# A proline-centred loop and its neighbouring strands: replacements in a minibinder

## The target site

One proline gives this site its character. It stands mid-loop on the target, between a methionine and a leucine, and offers a binder a rigid, greasy surface with backbone groups close by. The target is a DUF4331 domain-containing protein from Planctomycetaceae, and the binder is a 63-residue minibinder. Every structure and every binding outcome below is computed; none has been measured.

Target sequence: MQPKLNERRLVWMGMGLMAGLCLAYFWPHETAQAVMGDRDDRFAMCTVDVGFANPEAIFVLDFLTGRLQGAMLNQQSGTFTNFWARNIAADFQQQADAAAKAKYVFVPGRADLNNKGGTTTAAGVLYIGELTSGKVGCYRFSFKTSRTVMPLQTLEPFAYFPFREETRE

Starting binder sequence: QDDDEEDEEDLTEDEKYARRNKEFLEFFDKGDPDFDKALEKYADGEIDYDEFWKEVKKIKKKQ

Here is the predicted structure of the unmutated complex.
């Protein structure tokens, strides 16, 4: 009984389709990131997961100054109602003048930290690396689901990771 | 006593915070060192929001 050539071609075609799908699935894409981040020479922007039912918050870091700002939409009103601000430059430096030479890296993460002091802590966190001091600062923030504008809030650094020999204790 | 407090008396809480947030971000964008110091104290829990607002009003009057 002769082997069926059409069955062999179908197997090879199926293997080719599977290989193509694997390459497409695992190929790095500009948009394959689970959480969006974008950067230029002065500003970086990212989205951060806040909570199970809330929209993601948006954060922008000004690399020149260390000014960090964020906002979150209310999903029912379609307007921003939560706002955060912090100048993070002092968090990484021993002297005020060192901020002019700071080099930042800025990415979101998820840590699902416990609530603090009766406020609701966002599931997401911000990792801000400062390459000159050789530290990564981890920032948490609280939120409140509200249809109306909330008072300005801030972010709290809660952990540091030294990654350079001179910054290790 | 000052115009900012009188203006806020006729506002809802929503309008009050929206107006204050706009002023905060103006100082924040300018990089005012007195504002940055006040914001840091607020961030560290040394002062609460009402104290922070009073500090910003003092900074506004100096300008």
């Amino acid at each position: 009984m002769q082997p069926k050539l059409n069955e062999r071609r179908l197997v090879w075609m199926g293997m080719g389709l599977m290989a193509g799908l694997c390459l497409a699935y695992f190929w790095p894409h500009e948009t394959a990131q689970a959480v969006m981040g974008d950067r230029d020479d002065r500003f970086a922007m990212c989205t951060v997961d806040v909570g199970f039912a809330n929209p993601e918050a948006i954060f922008v870091l000004d690399f020149l100054t260390g000014r960090l700002q964020g906002a979150m939409l209310n999903q029912q009103s379609g307007t921003f109602t939560n706002f955060w601000a912090r100048n993070i430059a002092a968090d990484f430096q021993q002297q005020a003048d060192a901020a002019a030479k700071a080099k930042y890296v800025f990415v979101p993460g998820r840590a699902d930290l416990n609530n603090k002091g009766g406020t609701t802590t966002a599931a997401g966190v911000l990792y801000i690396g400062e390459l000159t001091s050789g530290k990564v600062g981890c920032y948490r923030f609280s939120f409140k689901t509200s249809r109306t504008v909330m008072p300005l809030q801030t972010l709290e650094p809660f952990a540091y990771f030294p990654f350079r020999e001179e910054t290790r204790e | 006593q000052d115009d900012d407090e009188e203006d806020e008396e006729d506002l809802t809480e929503d309008e009050k915070y929206a107006r204050r947030n706009k002023e905060f971000l103006e100082f924040f964008d300018k990089g005012d060192p007195d504002f940055d110091k006040a914001l840091e104290k607020y961030a560290d829990g040394e002062i609460d929001y009402d104290e922070f607002w009073k500090e910003v009003k003092k900074i506004k009057k100096k300008q």

The proline is Pro151, in the target loop Thr148 to Thr154. Beside the loop lie strand residues Arg67, Leu68, Gln69, Ala85, Arg86 and Asn87. In the starting model, binder helix 2 covers much of both regions: Tyr17 packs against Met150 and Pro151, Asn21 reaches the loop backbone, and Phe28 lies across the strands. Helix 3 adds Leu39 and Tyr42, and helix 4 adds Tyr49. Each trial below alters the parent sequence, meaning the best design so far.

## Ala85, Thr154 and the loop

Trial 1 makes the double replacement L39Y/A43L on binder helix 3. In the parent sequence, Leu39 packs against target Ala85 and Ala43 against Thr154. If L39Y/A43L is applied to the binder, binding is predicted to go down, by a large margin, and the parent sequence stands. The model no longer places the binder reliably. Both new side chains are larger, so crowding is a possible reason, though the pair cannot be separated.

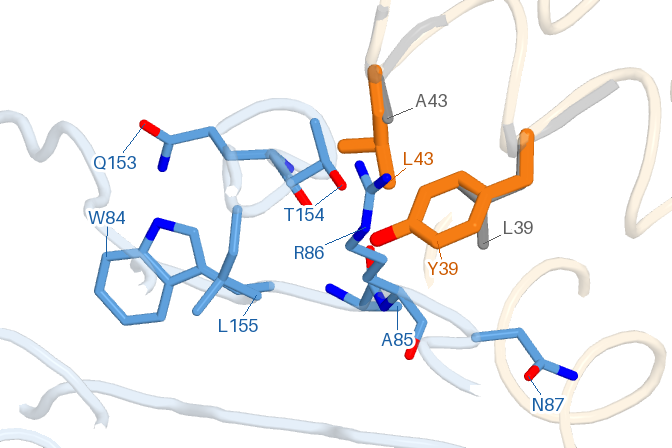
Replacements L39Y and A43L laid onto the parent pose, near target residues Ala85, Asn87 and Thr154, with old side chains gray, new ones orange and the target's blue. In every panel, a dashed line is a polar contact in that particular model; the text goes by what most predictions agree on, which may be fewer bonds.

Trial 2 combines Y17W/L25Y on helix 2. Tyr17 packs against target Met150 and Pro151, while Leu25 makes only slight contact with Gln69. Y17W/L25Y seems to hurt predicted binding badly, so the parent sequence is kept. No dependable docking emerges. Each replacement adds bulk, which may not fit here, but neither can be blamed alone.

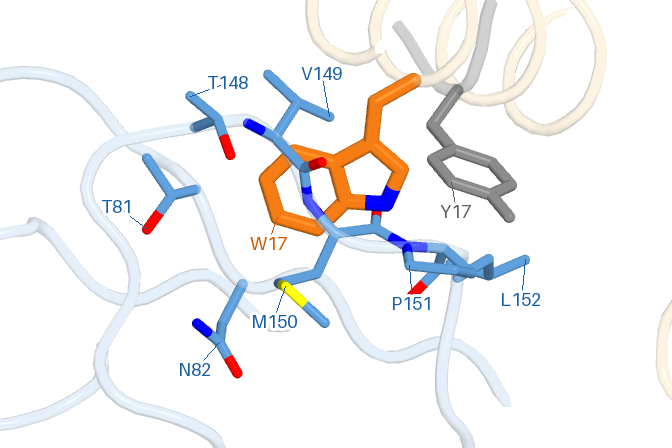
Replacement Y17W laid onto the parent pose, near target residues Val149, Met150 and Pro151.

## The strands around Arg67

Trial 3 pairs F28W/Y42H. Phe28, on helix 2, packs across target residues Arg67 to Gln69 and Ala85 to Asn87, and its backbone hydrogen-bonds to Arg67. Tyr42, on helix 3, uses its side chain to hydrogen-bond to the backbone of Leu152. What happens to predicted binding with F28W/Y42H is that it goes down sharply; the parent sequence remains. The interface is no longer modelled with confidence. Tryptophan is larger than phenylalanine and histidine smaller than tyrosine, so either change of size could contribute.

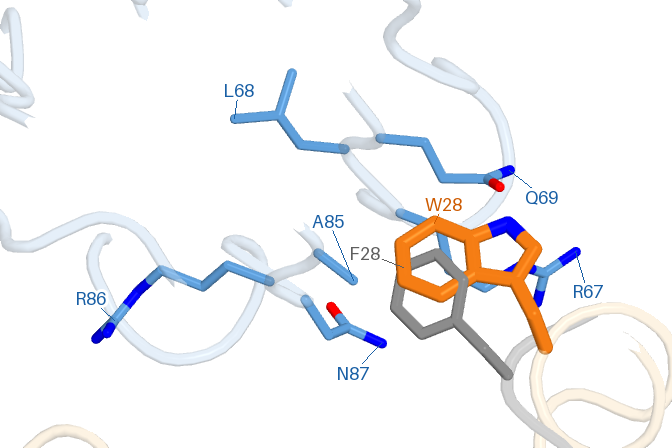
Replacement F28W laid onto the parent pose, near target residues Arg67, Gln69, Ala85 and Arg86.

Trial 4 applies F28P/D44Q. Phe28 is the same broad strand contact, and Asp44, on helix 3, lies at the edge of contact with target Arg86. The summary for F28P/D44Q is a large predicted setback, and the parent sequence is unchanged. The binder's position becomes uncertain. Proline removes the aromatic ring and is poorly suited to a helix, while glutamine gives up a negative charge near an arginine; the trial does not divide the blame.

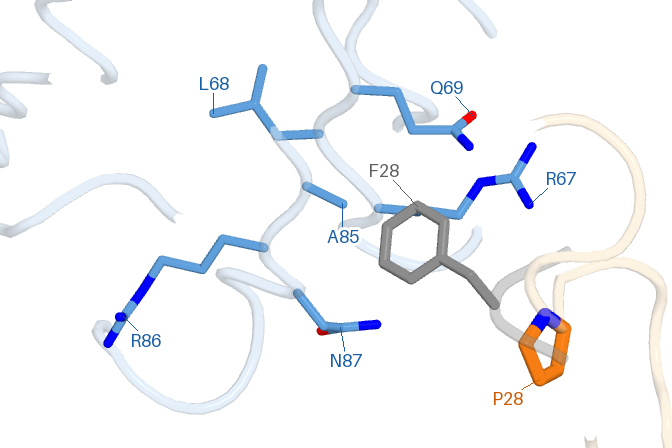
Replacement F28P near target residues Arg67, Leu68, Ala85 and Arg86.

## Pro151, Leu152 and helix 2

Trial 5 tests Y49F alone. Tyr49, on helix 4, packs against target Pro151. As far as predicted binding goes, Y49F is strongly detrimental, and the parent sequence is retained. The model loses its settled interface. Only a hydroxyl has been removed, and the aromatic ring that could pack on proline is still there, so the listed contacts do not explain the size of the loss.

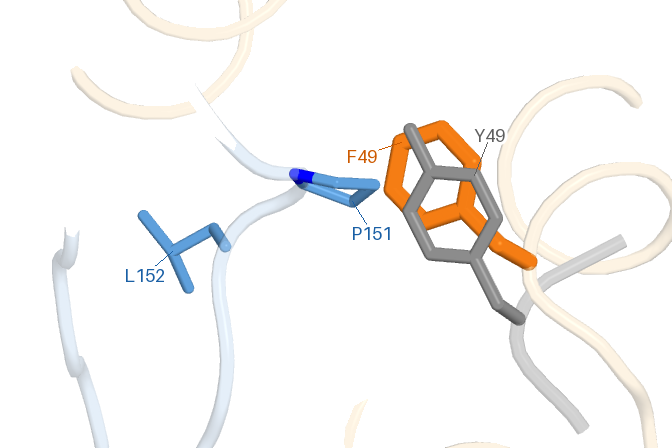
Replacement Y49F near target residues Pro151 and Leu152.

Trial 6 makes F24W/L39R. Phe24, on helix 2, packs against target Leu152, and Leu39 against Ala85. The binder is altered by F24W/L39R, and its predicted grip on the target is thereby greatly loosened; the parent sequence stays. Neither new side chain has a trustworthy placement. Arginine brings charge to a spot where leucine met alanine, a plausible cause, but the larger tryptophan arrives with it.

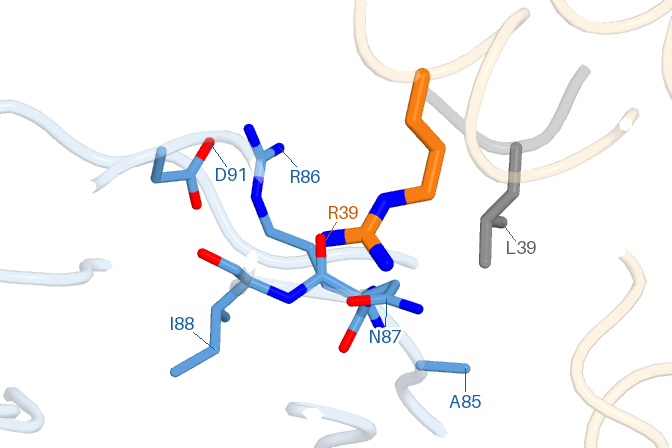
Replacement L39R laid onto the parent pose, near target residues Ala85, Arg86, Asn87 and Asp91.

Trial 7 tests K22M on helix 2. Lys22 has no steady contact with the target. If K22M is applied to the binder, binding is predicted to go up, and the replacement is carried into the parent sequence. Met22 makes no steady target contact either, so the contacts leave the gain unexplained.

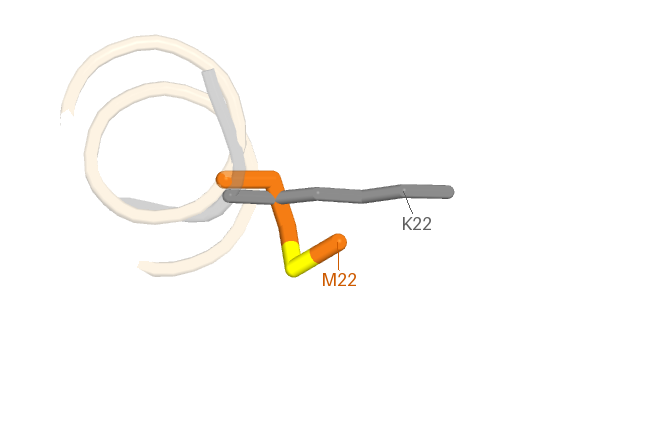
Replacement K22M, with no target residue close enough to be drawn.

Trial 8 returns to Y49F, now in the sequence carrying Met22. Tyr49 again packs against target Pro151. Y49F seems to hurt predicted binding severely, and the parent sequence keeps its tyrosine. Once more no reliable interface is modelled. The hydroxyl appears to matter, although no target partner is recorded for it.

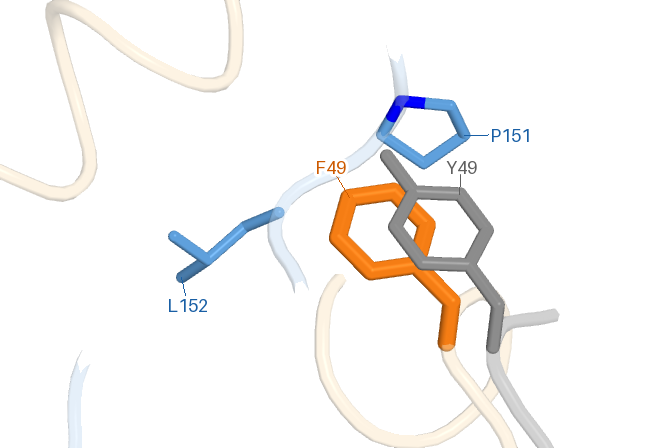
Replacement Y49F, in the Met22 background, near target residues Pro151 and Leu152.

Trial 9 tests N21F. Asn21, on helix 2, hydrogen-bonds through its side chain to the backbone of target Met150 and Leu152. What happens to predicted binding with N21F is a steep drop, so the parent sequence is untouched. The model offers no firm docking. Phenylalanine cannot make side-chain hydrogen bonds, which probably leaves those backbone groups without their partner.

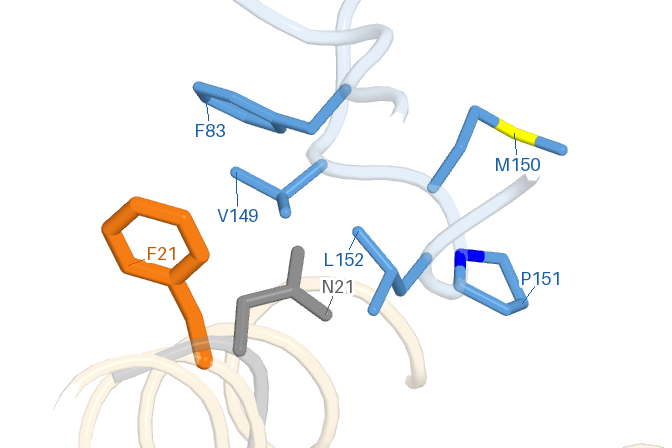
Replacement N21F laid onto the parent pose, near target residues Val149, Met150, Pro151 and Leu152.

## Arg67, Gln69 and Ala85

Trial 10 combines D10G/D29Q. Asp10 lies in a loop away from the target, and Asp29, on helix 2, only grazes target Arg67 and Gln69. The summary for D10G/D29Q is a predicted improvement, and both replacements join the parent sequence. Gly10 still has no steady contact and Gln29 just reaches Gln69. Elsewhere, binder Asp36 now forms a salt bridge with Arg67, and Phe52 packs against Leu152. These new contacts may account for the gain, but the trial does not show which replacement brings them.

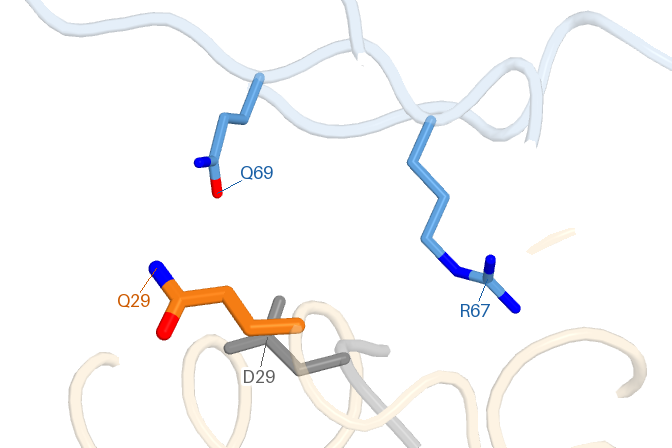
Replacement D29Q near target residues Arg67 and Gln69.

Trial 11 tests L39S. Leu39 packs against target Ala85. As far as predicted binding goes, L39S is highly detrimental, and the parent sequence retains leucine. Ser39 has no steady contact with the target, and two other contacts vanish: Tyr42 with Thr154, and Phe52 with Leu152. Serine is small and polar, so it probably cannot replace leucine's greasy contact.

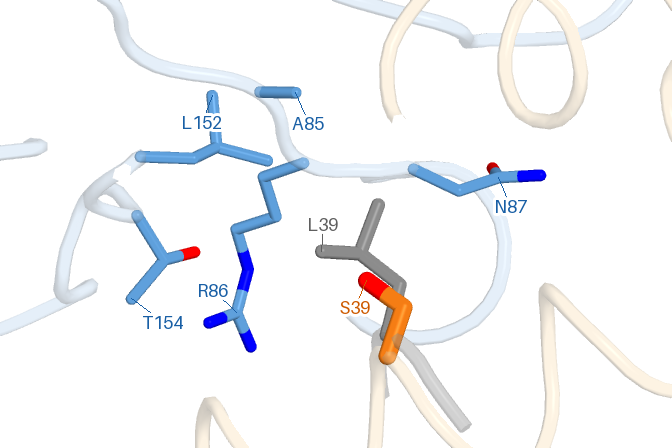
Replacement L39S near target residues Ala85, Leu152 and Thr154.

## Helix 4 beside the loop

Trial 12 makes Y49G/F52V. Tyr49 packs against target Pro151, and Phe52, one helical turn along, against Leu152. The binder is altered by Y49G/F52V, and its predicted grip on the target is thereby much weakened; the parent sequence holds. The modelled interface dissolves into uncertainty. Both replacements remove an aromatic ring, the likeliest cause, though their shares are unknown.

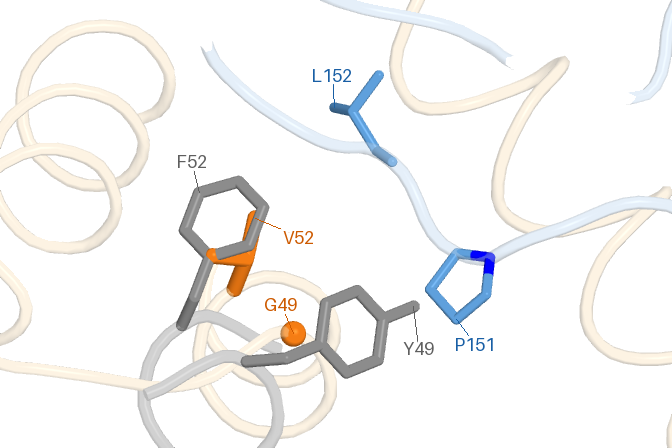
Replacements Y49G and F52V near target residues Pro151 and Leu152.

Trial 13 tests Y49F again, now with Gly10 and Gln29 also present. Tyr49 still packs against target Pro151. If Y49F is applied to the binder, binding is predicted to go down heavily, and the parent sequence is kept. As in the two earlier backgrounds, the model finds no secure pose. The repetition strengthens the inference that the hydroxyl matters, without revealing how.

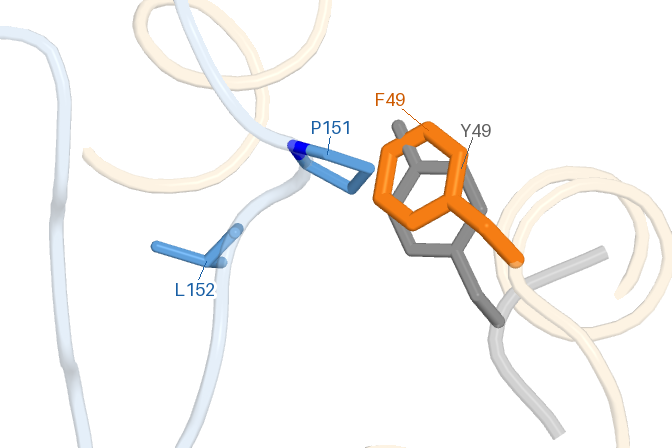
Replacement Y49F, in the Gly10 and Gln29 background, near target residues Pro151 and Leu152.

Trial 14 tests F24V. Phe24 packs against target Leu152. F24V seems not to matter for predicted binding, and the parent sequence keeps phenylalanine. Val24 still packs against Leu152, but Phe52 loses its contact with the same leucine. Valine is smaller yet still hydrophobic, which may be enough here.

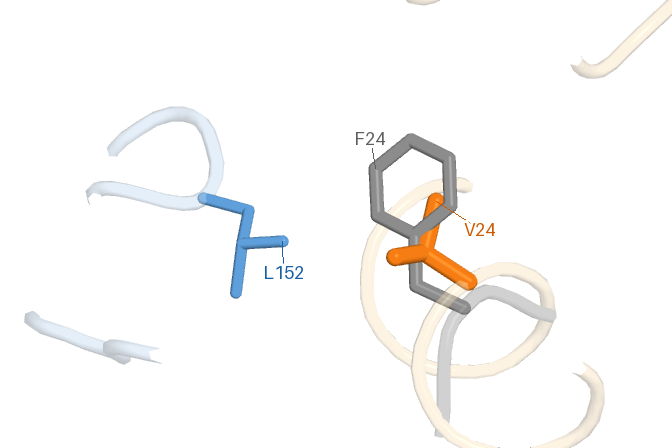
Replacement F24V near target residue Leu152.

Trial 15 tests F52Y. Phe52 packs against target Leu152. What happens to predicted binding with F52Y is that it goes down by a wide margin, leaving the parent sequence as it is. Tyr52 only skims Leu152, and Phe28 loses its packing on Leu68. The added hydroxyl is polar and probably sits poorly beside leucine.

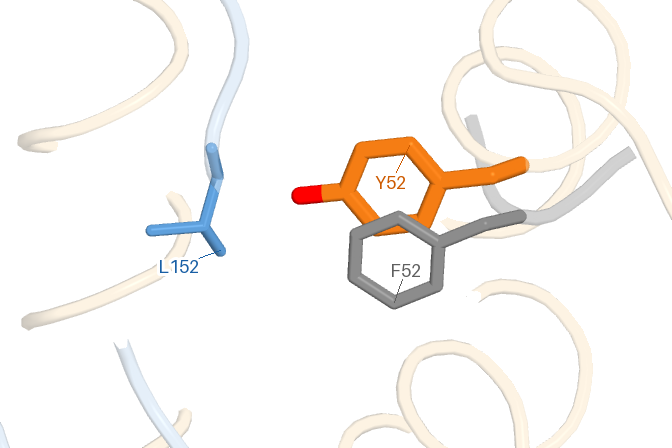
Replacement F52Y near target residue Leu152.

## From Arg67 to Val149

Trial 16 pairs F28Y/Y42F. Phe28 covers target residues Arg67 to Gln69, Ala85 and Arg86; Tyr42 hydrogen-bonds to the Leu152 backbone and packs against Thr154. The summary for F28Y/Y42F is a large predicted setback, and the parent sequence is not changed. Confidence in the docking is lost. Phe42 cannot make the side-chain hydrogen bond, and Tyr28 puts a hydroxyl on a formerly nonpolar ring; either could be responsible.

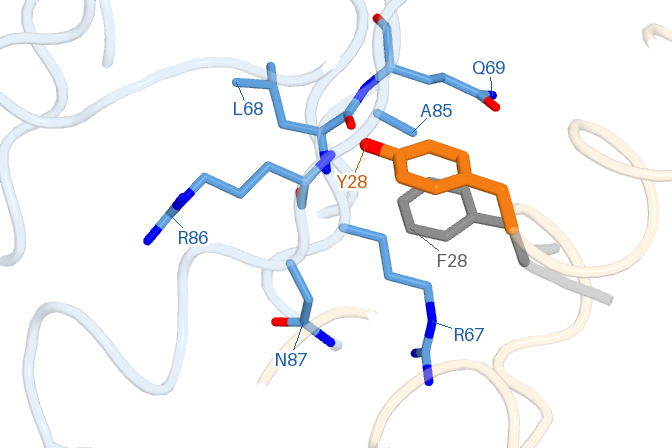
Replacement F28Y laid onto the parent pose, near target residues Arg67, Leu68, Ala85 and Arg86.

Trial 17 tests D14G near the start of helix 2. Asp14 packs against target Thr148, and its side chain hydrogen-bonds to the backbone of Val149. As far as predicted binding goes, D14G is beneficial, and it enters the parent sequence. Gly14 makes only marginal contact with Thr148 and Val149. The gain comes despite a lost hydrogen bond, so the contacts do not explain it.

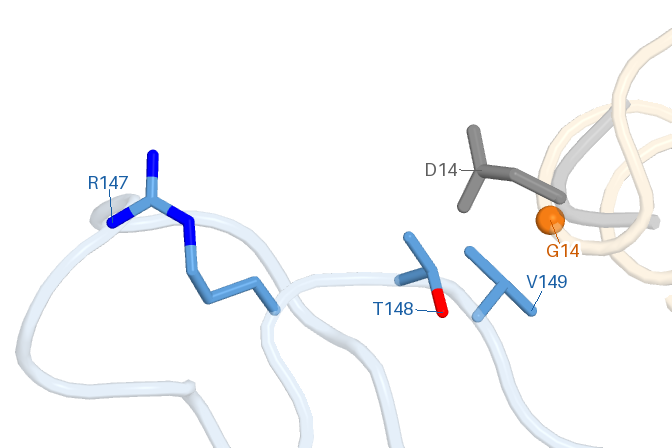
Replacement D14G near target residues Thr148 and Val149.

## The final sequence and what the site favors

The best design carries K22M, D10G, D29Q and D14G, and its predicted binding is far better than the starting sequence's.

Final binder sequence: QDDDEEDEEGLTEGEKYARRNMEFLEFFQKGDPDFDKALEKYADGEIDYDEFWKEVKKIKKKQ

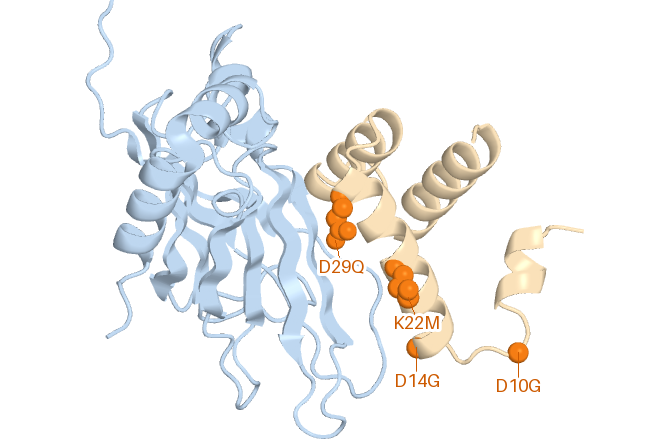
The whole final complex, with the target pale blue, the binder pale orange and the side chains that differ from the start shown as orange spheres.

The predictions favor a binder that meets the Pro151 loop with aromatic rings and well-placed polar groups. Tyr49 is the clearest case: phenylalanine fails there in three backgrounds, so the whole tyrosine is worth keeping. Asn21 supplies side-chain hydrogen bonds to the loop backbone, and a greasy replacement is predicted to be costly. Tyr17 and Tyr42 also look worth keeping, although their replacements were tried only in pairs.

Leu152 favors hydrophobic neighbors. Position 24 tolerates phenylalanine or valine, whereas position 52 favors phenylalanine over tyrosine. At Ala85, Leu39 suits the contact: serine fails alone, and tyrosine and arginine fail in company. Phe28 spans the strands, and tryptophan, proline and tyrosine all accompany losses there, always alongside a second replacement.

Acidic side chains are best aimed at the target's arginines. In the final model, Asp36 pairs with Arg67 and Asp44 with Arg86, while Gln29 hydrogen-bonds to Gln69. At the margins there is more freedom: glycine at position 14 and methionine at position 22 are both predicted to help, for reasons the contacts do not show. What to avoid is polarity or charge against Ala85 and Leu152, and the loss of side-chain hydrogen bonding at position 21.